# Shaping a minibinder against a PD(D/E)XK endonuclease domain

Target sequence: MKFVGKYGEYRVLACLLEQDIEAYPAIKTNQTDFDLTAILASGKVVRIQVKATELNNKSTNNAIDRIDKQYDFLVVVIVGENKAARFFVMTKAEALAAKGNNKQLGTTQQRKKEFQVKDALLPYENKWEKISNA

Starting binder, 64 residues: NADREKRIRRLILIILVFLYALKDLIEEERKSKKKGESTKDTRAAMRDTIRQIINTAIRLRREL

A model of the two together, with the target as the first chain:
Amino acid sequence: MKFVGKYGEYRVLACLLEQDIEAYPAIKTNQTDFDLTAILASGKVVRIQVKATELNNKSTNNAIDRIDKQYDFLVVVIVGENKAARFFVMTKAEALAAKGNNKQLGTTQQRKKEFQVKDALLPYENKWEKISNA
Amino acid sequence: NADREKRIRRLILIILVFLYALKDLIEEERKSKKKGESTKDTRAAMRDTIRQIINTAIRLRREL
């Protein structure tokens, strides 16, 4: 859903600001590779791709596509009921490694009638320091 | 002090981000109504956005 992605971008932007990371929406007129630009204390500029999905949709995997783009960090946003969100911060290399040889990066799993975040994402939860220390 | 001022500016910026999100959600709801589509998810996002604004405003008040 197009709007859940835009909502995820706003949520990630708020998280970056909370961590004292200067960040802005990217201009997307001529590119679709990243959604946010962060300017680090060192002066380094990093590109952030945001991919949002909902925890309780029909898919047990809630896989995301097209993660081999031109960006430095991927932030996966898992939105549950009441639009509570969880955030998983990965370098591009980590995201590609987590996808492995699969077509897509899976984000959720089902156990006993309950959807949950896939175990492979848990080490990356709220790892905003990966960005501020880049 | 400088740290408190920085925290206040940050909280104001976060409120502004959520106000922009709310503006976009209001427009999305309007479009969905015109198309006869469900607005349930959009309204849930609006409620969460309002909650975030209120919580952030409370944090801002504590800094003042």

The target is a PD(D/E)XK endonuclease domain-containing protein from Pseudomonadota, possibly just one domain of it. Its largely helical site offers aromatic F3, Y7 and Y10, nonpolar L13, A14 and L17, and charged R11, E18, D20, E54 and K83. Two binder helices lie against this surface.

However plausible they look, all structures and binding effects here are computed rather than measured. Every mutation is in the binder, and each mutant is built on and compared with the running best, which changes only where stated.

## Around the target's aromatic residues

Problem: D48, on helix 2, hydrogen-bonds to target Y7, forms a salt bridge with target R11 and rests against target K83. Is there any binding benefit from D48->Q?

Solution: None. It is a large predicted liability, leaving no reliable model of the complex. Glutamine is both uncharged and longer, and its extra length may fit poorly here.

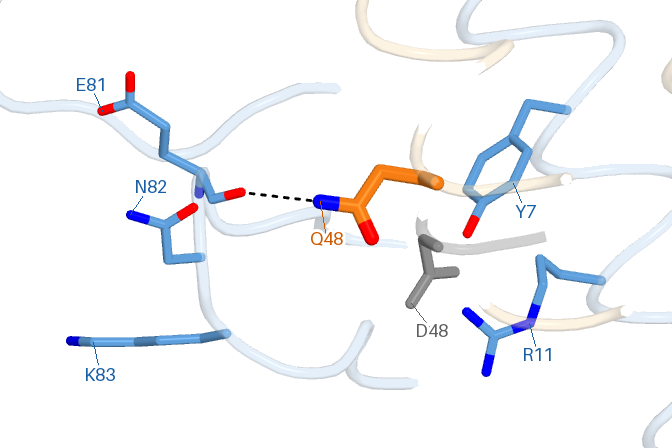
D48->Q near target Y7, R11 and K83, with the old side chain gray, the new one orange and target residues blue. These views use one predicted model apiece and draw its polar contacts as dashes; the text follows the consensus of the predictions, so the two can differ.

Problem: On helix 1, D24 touches and hydrogen-bonds to target Y10, while L25 meets target F3. Predict the consequence of D24->M with L25->M for target engagement.

Solution: Probably much weaker engagement, as the binder's computed position becomes uncertain. Losing the hydrogen bond or leucine's compact shape could be responsible, but the two effects cannot be separated.

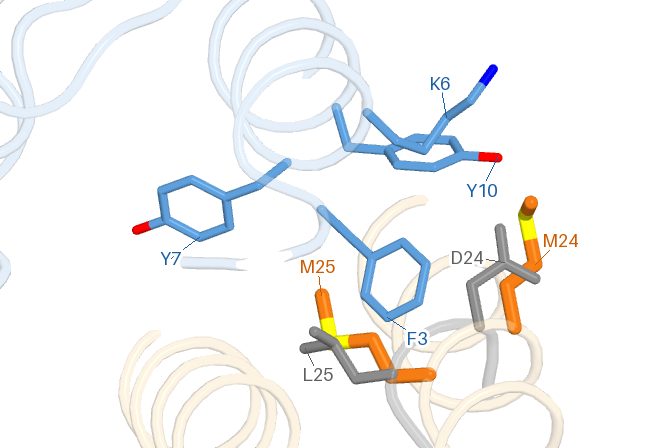
D24->M and L25->M beside target F3, K6, Y7 and Y10.

## The acidic edge and the central face

Problem: R10, on helix 1, lies against target L17 and E18. Is it correct to say that the R10->K mutant outperforms the running best in binding the target?

Solution: Correct; it is predicted to bind better and becomes the running best. Lysine keeps both contacts, adding a hydrogen bond to the backbone of target E18 and a salt bridge with target D20. Its shorter side chain apparently places the positive charge better.

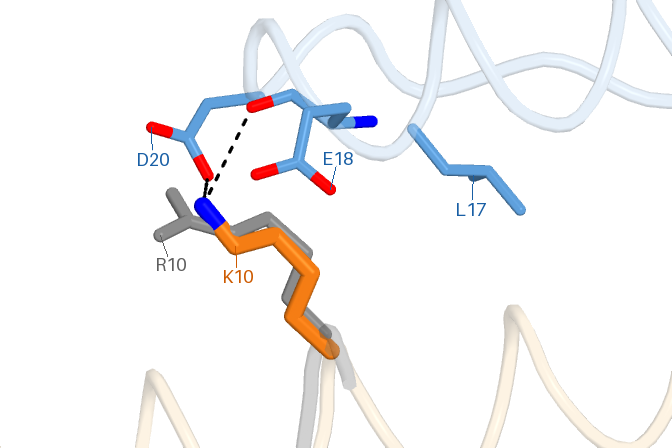
R10->K beside target L17, E18 and D20.

Problem: T42, on helix 2, has no lasting contact with the target. Rate T42->V: helps, hurts, or neutral?

Solution: Neutral in the prediction, so the running best stands. Valine swaps a hydroxyl for a methyl and reaches target F3, while binder D41 settles against target K83. These contacts alone seem to add little.

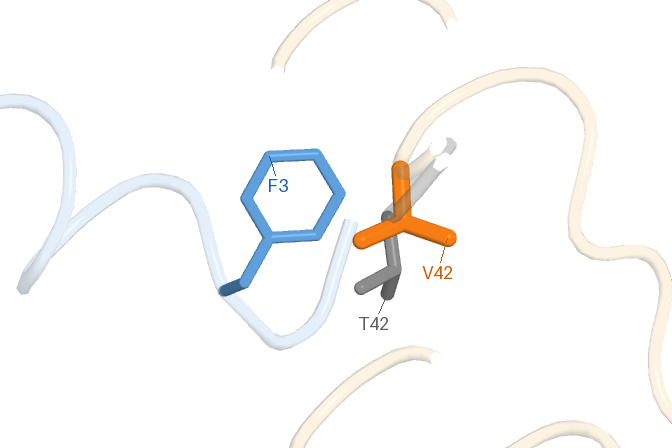
T42->V beside target F3.

Problem: K10 engages target L17, E18 and D20, and V17, also on helix 1, sits against target Y10 and L13. In your opinion, does K10->H with V17->L push affinity up or down?

Solution: Predicted affinity goes sharply down, and no dependable binding arrangement emerges. Mostly uncharged histidine may lose the salt bridge, or the larger leucine may crowd its neighbors.

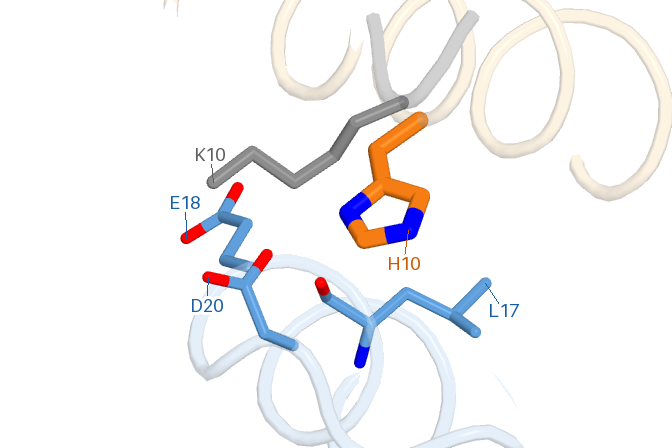
K10->H near target L17, E18 and D20.

Problem: A21, on helix 1, touches target Y10. Does A21->I bring any binding benefit?

Solution: None. The modelled cost is large, and the binder cannot be placed with confidence. Isoleucine branches right next to the backbone, which may put bulk where this helix has no room for it.

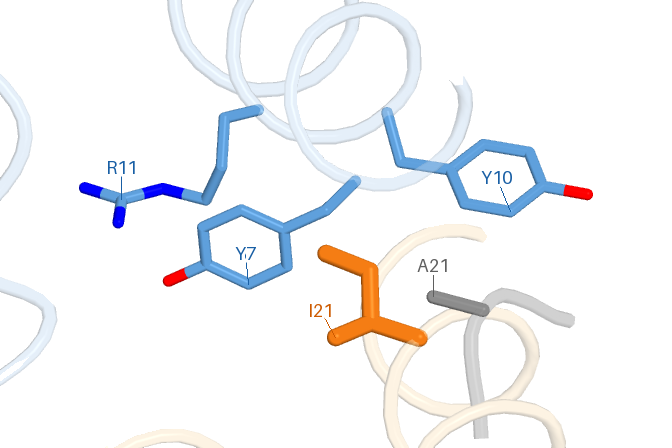
A21->I beside target Y7, Y10 and R11.

Problem: R59, on helix 2, forms a salt bridge with target E18. Predict what R59->M does to target engagement.

Solution: Much weaker engagement is expected, with no well-defined complex. Methionine is long but uncharged, so losing the ion pair is the likely cause.

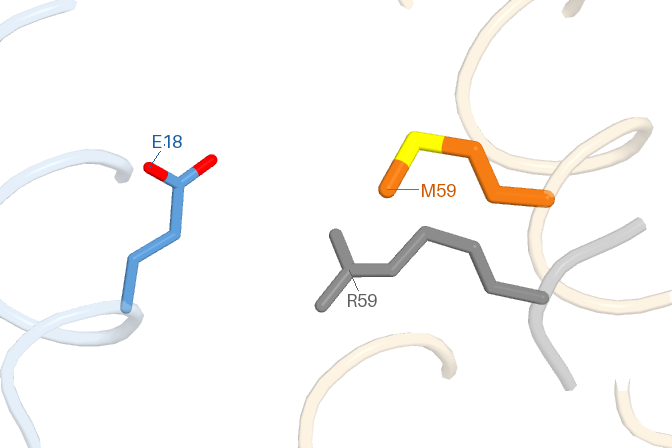
R59->M beside target E18.

## The F3 corner and the target's helical face

Problem: On helix 2, D41 touches target M1 and pairs with target K83, but also lies near negatively charged target E54. T42 makes no persistent contact. Is it correct that D41->S with T42->V outperforms the running best?

Solution: Correct; computed binding improves, and both mutations are carried forward. S41 touches target M1 and F3 and hydrogen-bonds to target E54, while V42 meets target F3. Since valine alone is neutral, serine seems necessary for the gain, probably because it turns charge repulsion into a hydrogen bond.

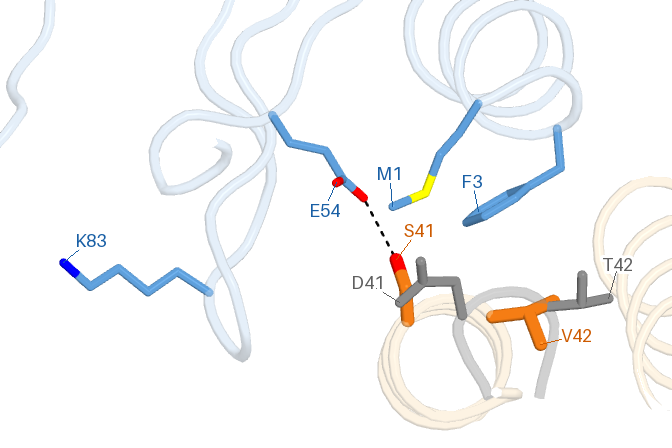
D41->S and T42->V among target M1, F3, E54 and K83.

Problem: F18, on helix 1, leans on target R11 and A14. Rate F18->Y: helps, hurts, or neutral?

Solution: It hurts predicted binding. Tyrosine keeps the same partners, and binder D24 gains contact with target K6, so the contacts do not explain the loss.

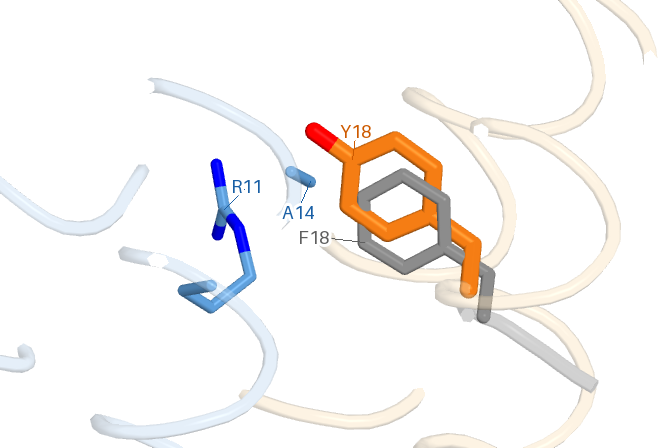
F18->Y beside target R11 and A14.

Problem: K10 touches target L17, hydrogen-bonds to target E18's backbone and pairs with target D20. Would you say K10->Y moves affinity up or down?

Solution: Far down, by the prediction. The new ring lies against target L17 and D20 but makes neither polar bond. Binder K6 pairs with target D20 instead, binder A45 reaches target F3, and binder L25 leaves target Y7. These shifts apparently cannot replace lysine's bonds.

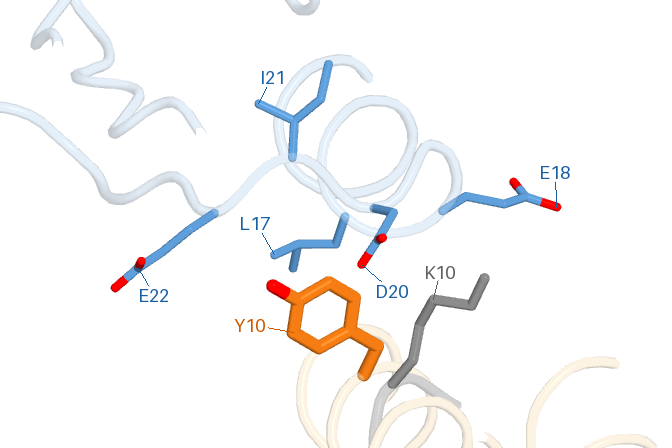
K10->Y near target L17, E18 and D20.

Problem: The same lysine holds its positive charge beside target E18 and D20. Is there any binding benefit from K10->E?

Solution: None. It is a severe computed liability, and no trustworthy placement results. Glutamate probably repels both acidic neighbors.

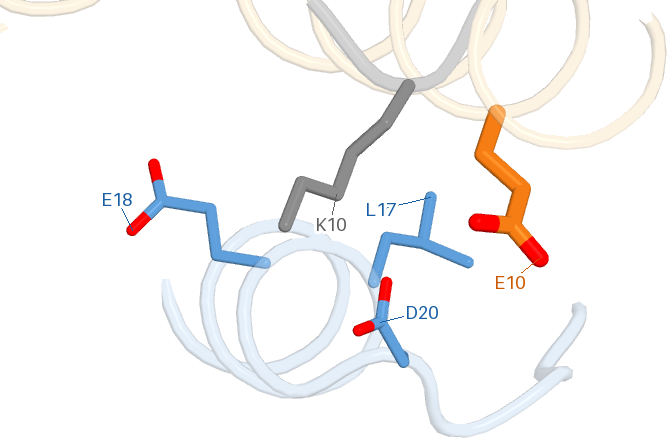
K10->E beside target L17, E18 and D20.

Problem: S41 contacts target M1, F3 and E54, whereas R47, also on helix 2, has no regular partner. Predict the consequence of S41->Y with R47->Q.

Solution: Engagement is predicted to be far weaker. Y41 only grazes target F3 and loses the hydrogen bond to target E54, while Q47 finds no partner. The ring may be too bulky, though a cost from R47->Q cannot be excluded.

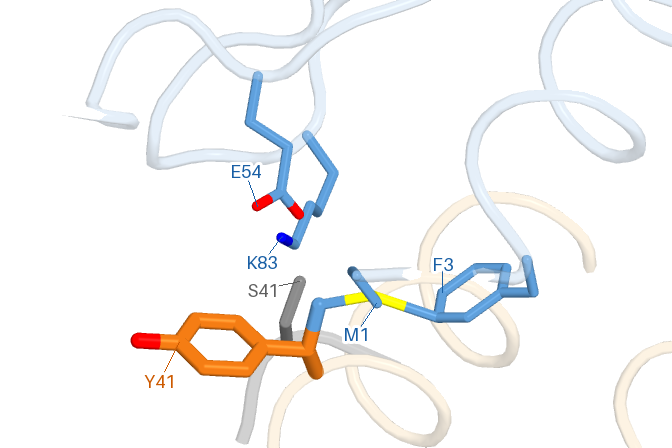
S41->Y among target M1, F3, E54 and K83.

Problem: L13, on binder helix 1, just brushes target L17. Is it correct to say that the L13->Y mutant outperforms the running best?

Solution: Incorrect; it underperforms in modelled binding. Tyrosine makes fuller contact with target L17, and binder A45 reaches target F3, but binder K35 now lies near target K2. That repulsion might contribute, although the cause is unclear.

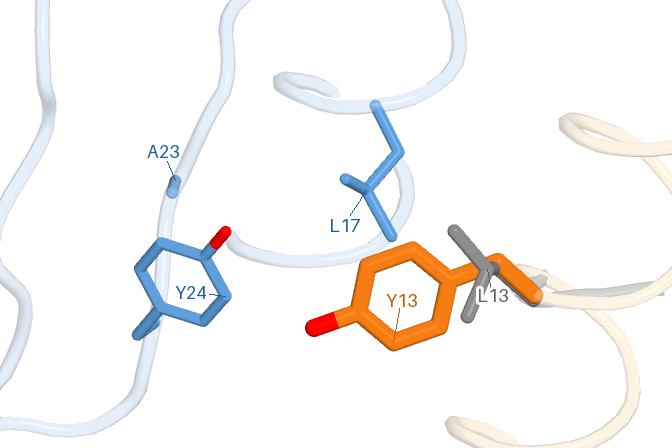
L13->Y near target L17, A23 and Y24.

## Around target Y7, Y10 and A14

Problem: A21 offers only a methyl group to target Y10. Rate A21->L: helps, hurts, or neutral?

Solution: It helps predicted binding and joins the running best. Leucine spans target Y7 and Y10. Binder A45 gains target F3, while binder F18 and L25 lose target R11 and Y7, respectively. Leucine branches farther from the backbone than isoleucine, which probably lets it reach both rings without crowding.

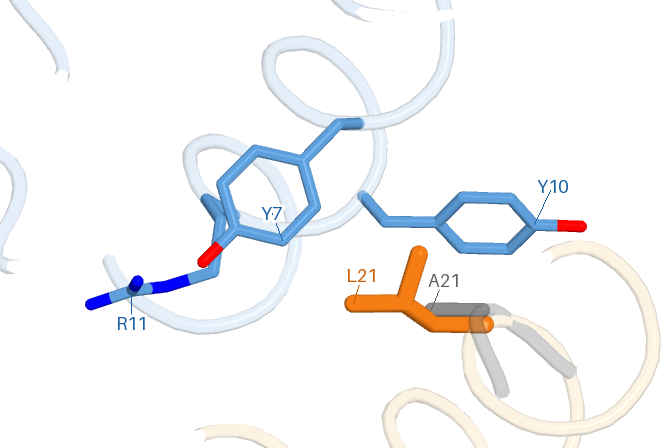
A21->L beside target Y7, Y10 and R11.

Problem: D48 still bonds to target Y7 and R11 and touches target K83. What is your view: does D48->A push affinity up or down?

Solution: Computed affinity goes up, making this the running best. Alanine merely skims target Y7, N82 and K83, while binder R51 gains a hydrogen bond to target N82's backbone. Aspartate's bonds thus appear dispensable. A small residue may allow a closer fit that glutamine obstructs.

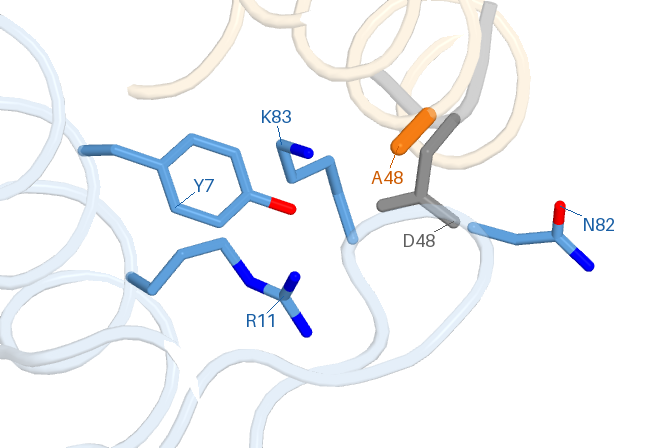
D48->A among target Y7, R11, N82 and K83.

Problem: D24 rests against target K6 and Y10, hydrogen-bonding to the latter. Any binding benefit from D24->E?

Solution: No predicted benefit and no harm, so aspartate stays. The longer glutamate makes only faint contact with target Y10, while binder V17 gains target A14. The hydrogen bond may matter little, or the new packing may offset its loss.

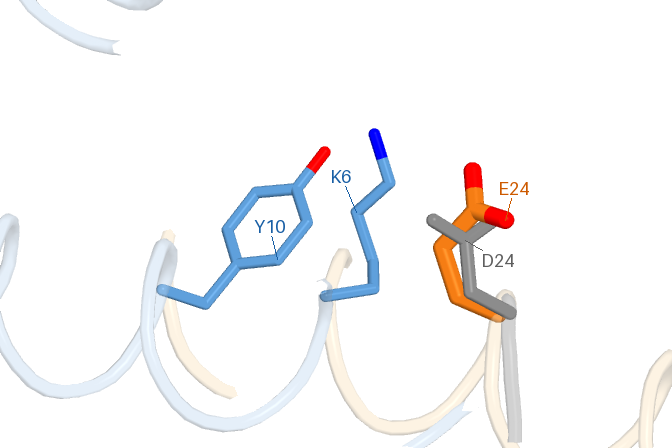
D24->E beside target K6 and Y10.

Problem: F18 now sits against target A14 alone. Predict the consequence of F18->M for engagement.

Solution: Probably far weaker engagement, with no convincing modelled complex. Flexible methionine may be unable to replace a broad, rigid ring.

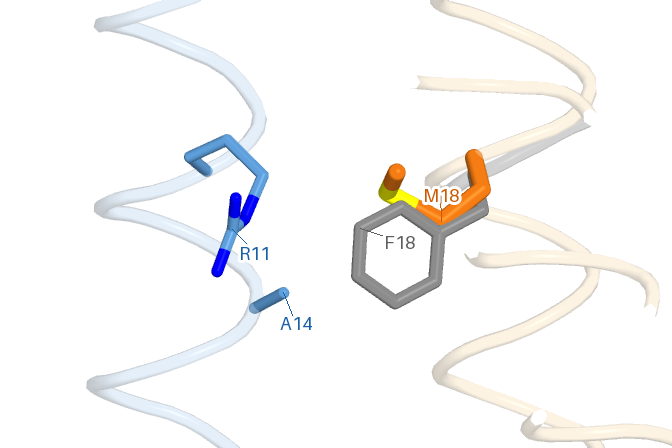
F18->M beside target R11 and A14.

Problem: F18 touches target A14, and A44, on helix 2, touches target K83. Is it correct that F18->Y with A44->E outperforms the running best?

Solution: Incorrect; it is predicted to underperform. Both contacts persist, and E44 adds a salt bridge with target K83. The earlier result for F18->Y makes tyrosine the suspect, but glutamate's own effect is unknown.

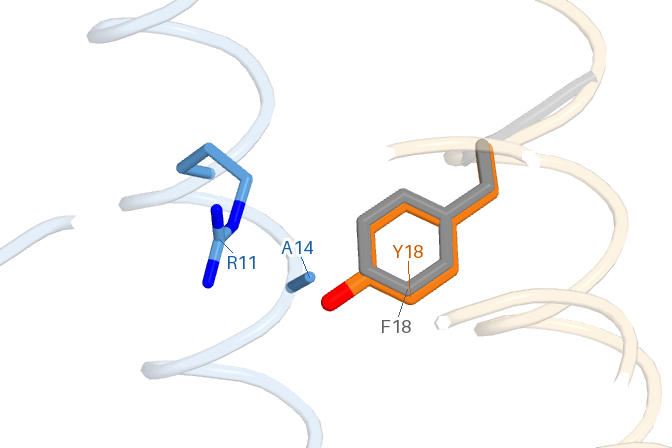
F18->Y near target R11 and A14.

## The whole interface

The overall best design carries R10->K, A21->L, D41->S, T42->V and D48->A. It is predicted to bind far better than the starting binder, with a confidently modelled interface.

Final sequence: NADREKRIRKLILIILVFLYLLKDLIEEERKSKKKGESTKSVRAAMRATIRQIINTAIRLRREL

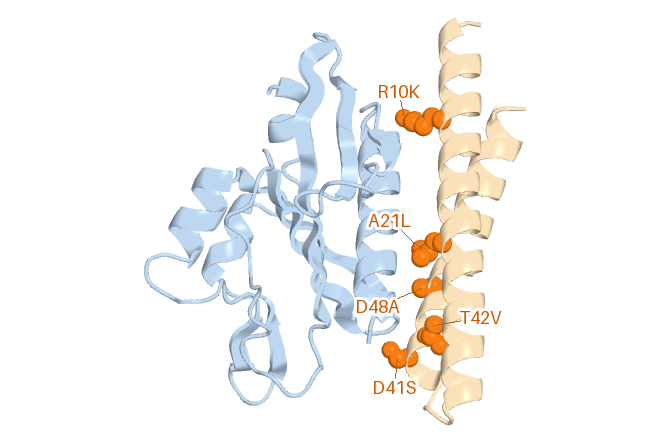
The final complex, with the target pale blue, the binder pale orange and side chains that differ from the start as orange spheres.

The predictions favor positive charge at the target's acidic edge, with binder K10 meeting target D20 and binder R59 meeting target E18. Along helix 1, they favor a nonpolar face of I14, V17, F18, L21 and L25, particularly phenylalanine at 18 and leucine at 21. On helix 2, they favor small side chains: serine at 41 to hydrogen-bond with target E54, accompanied by valine at 42, and alanine at 48. Binder position 24 accepts either acidic residue.

The predictions argue against glutamate or tyrosine at binder position 10, tyrosine at 13, tyrosine or methionine at 18, isoleucine at 21, glutamine at 48 and methionine at 59, and less certainly against bulk at 41. This target appears to reward well-placed charge and closely matched shape more than added contact alone.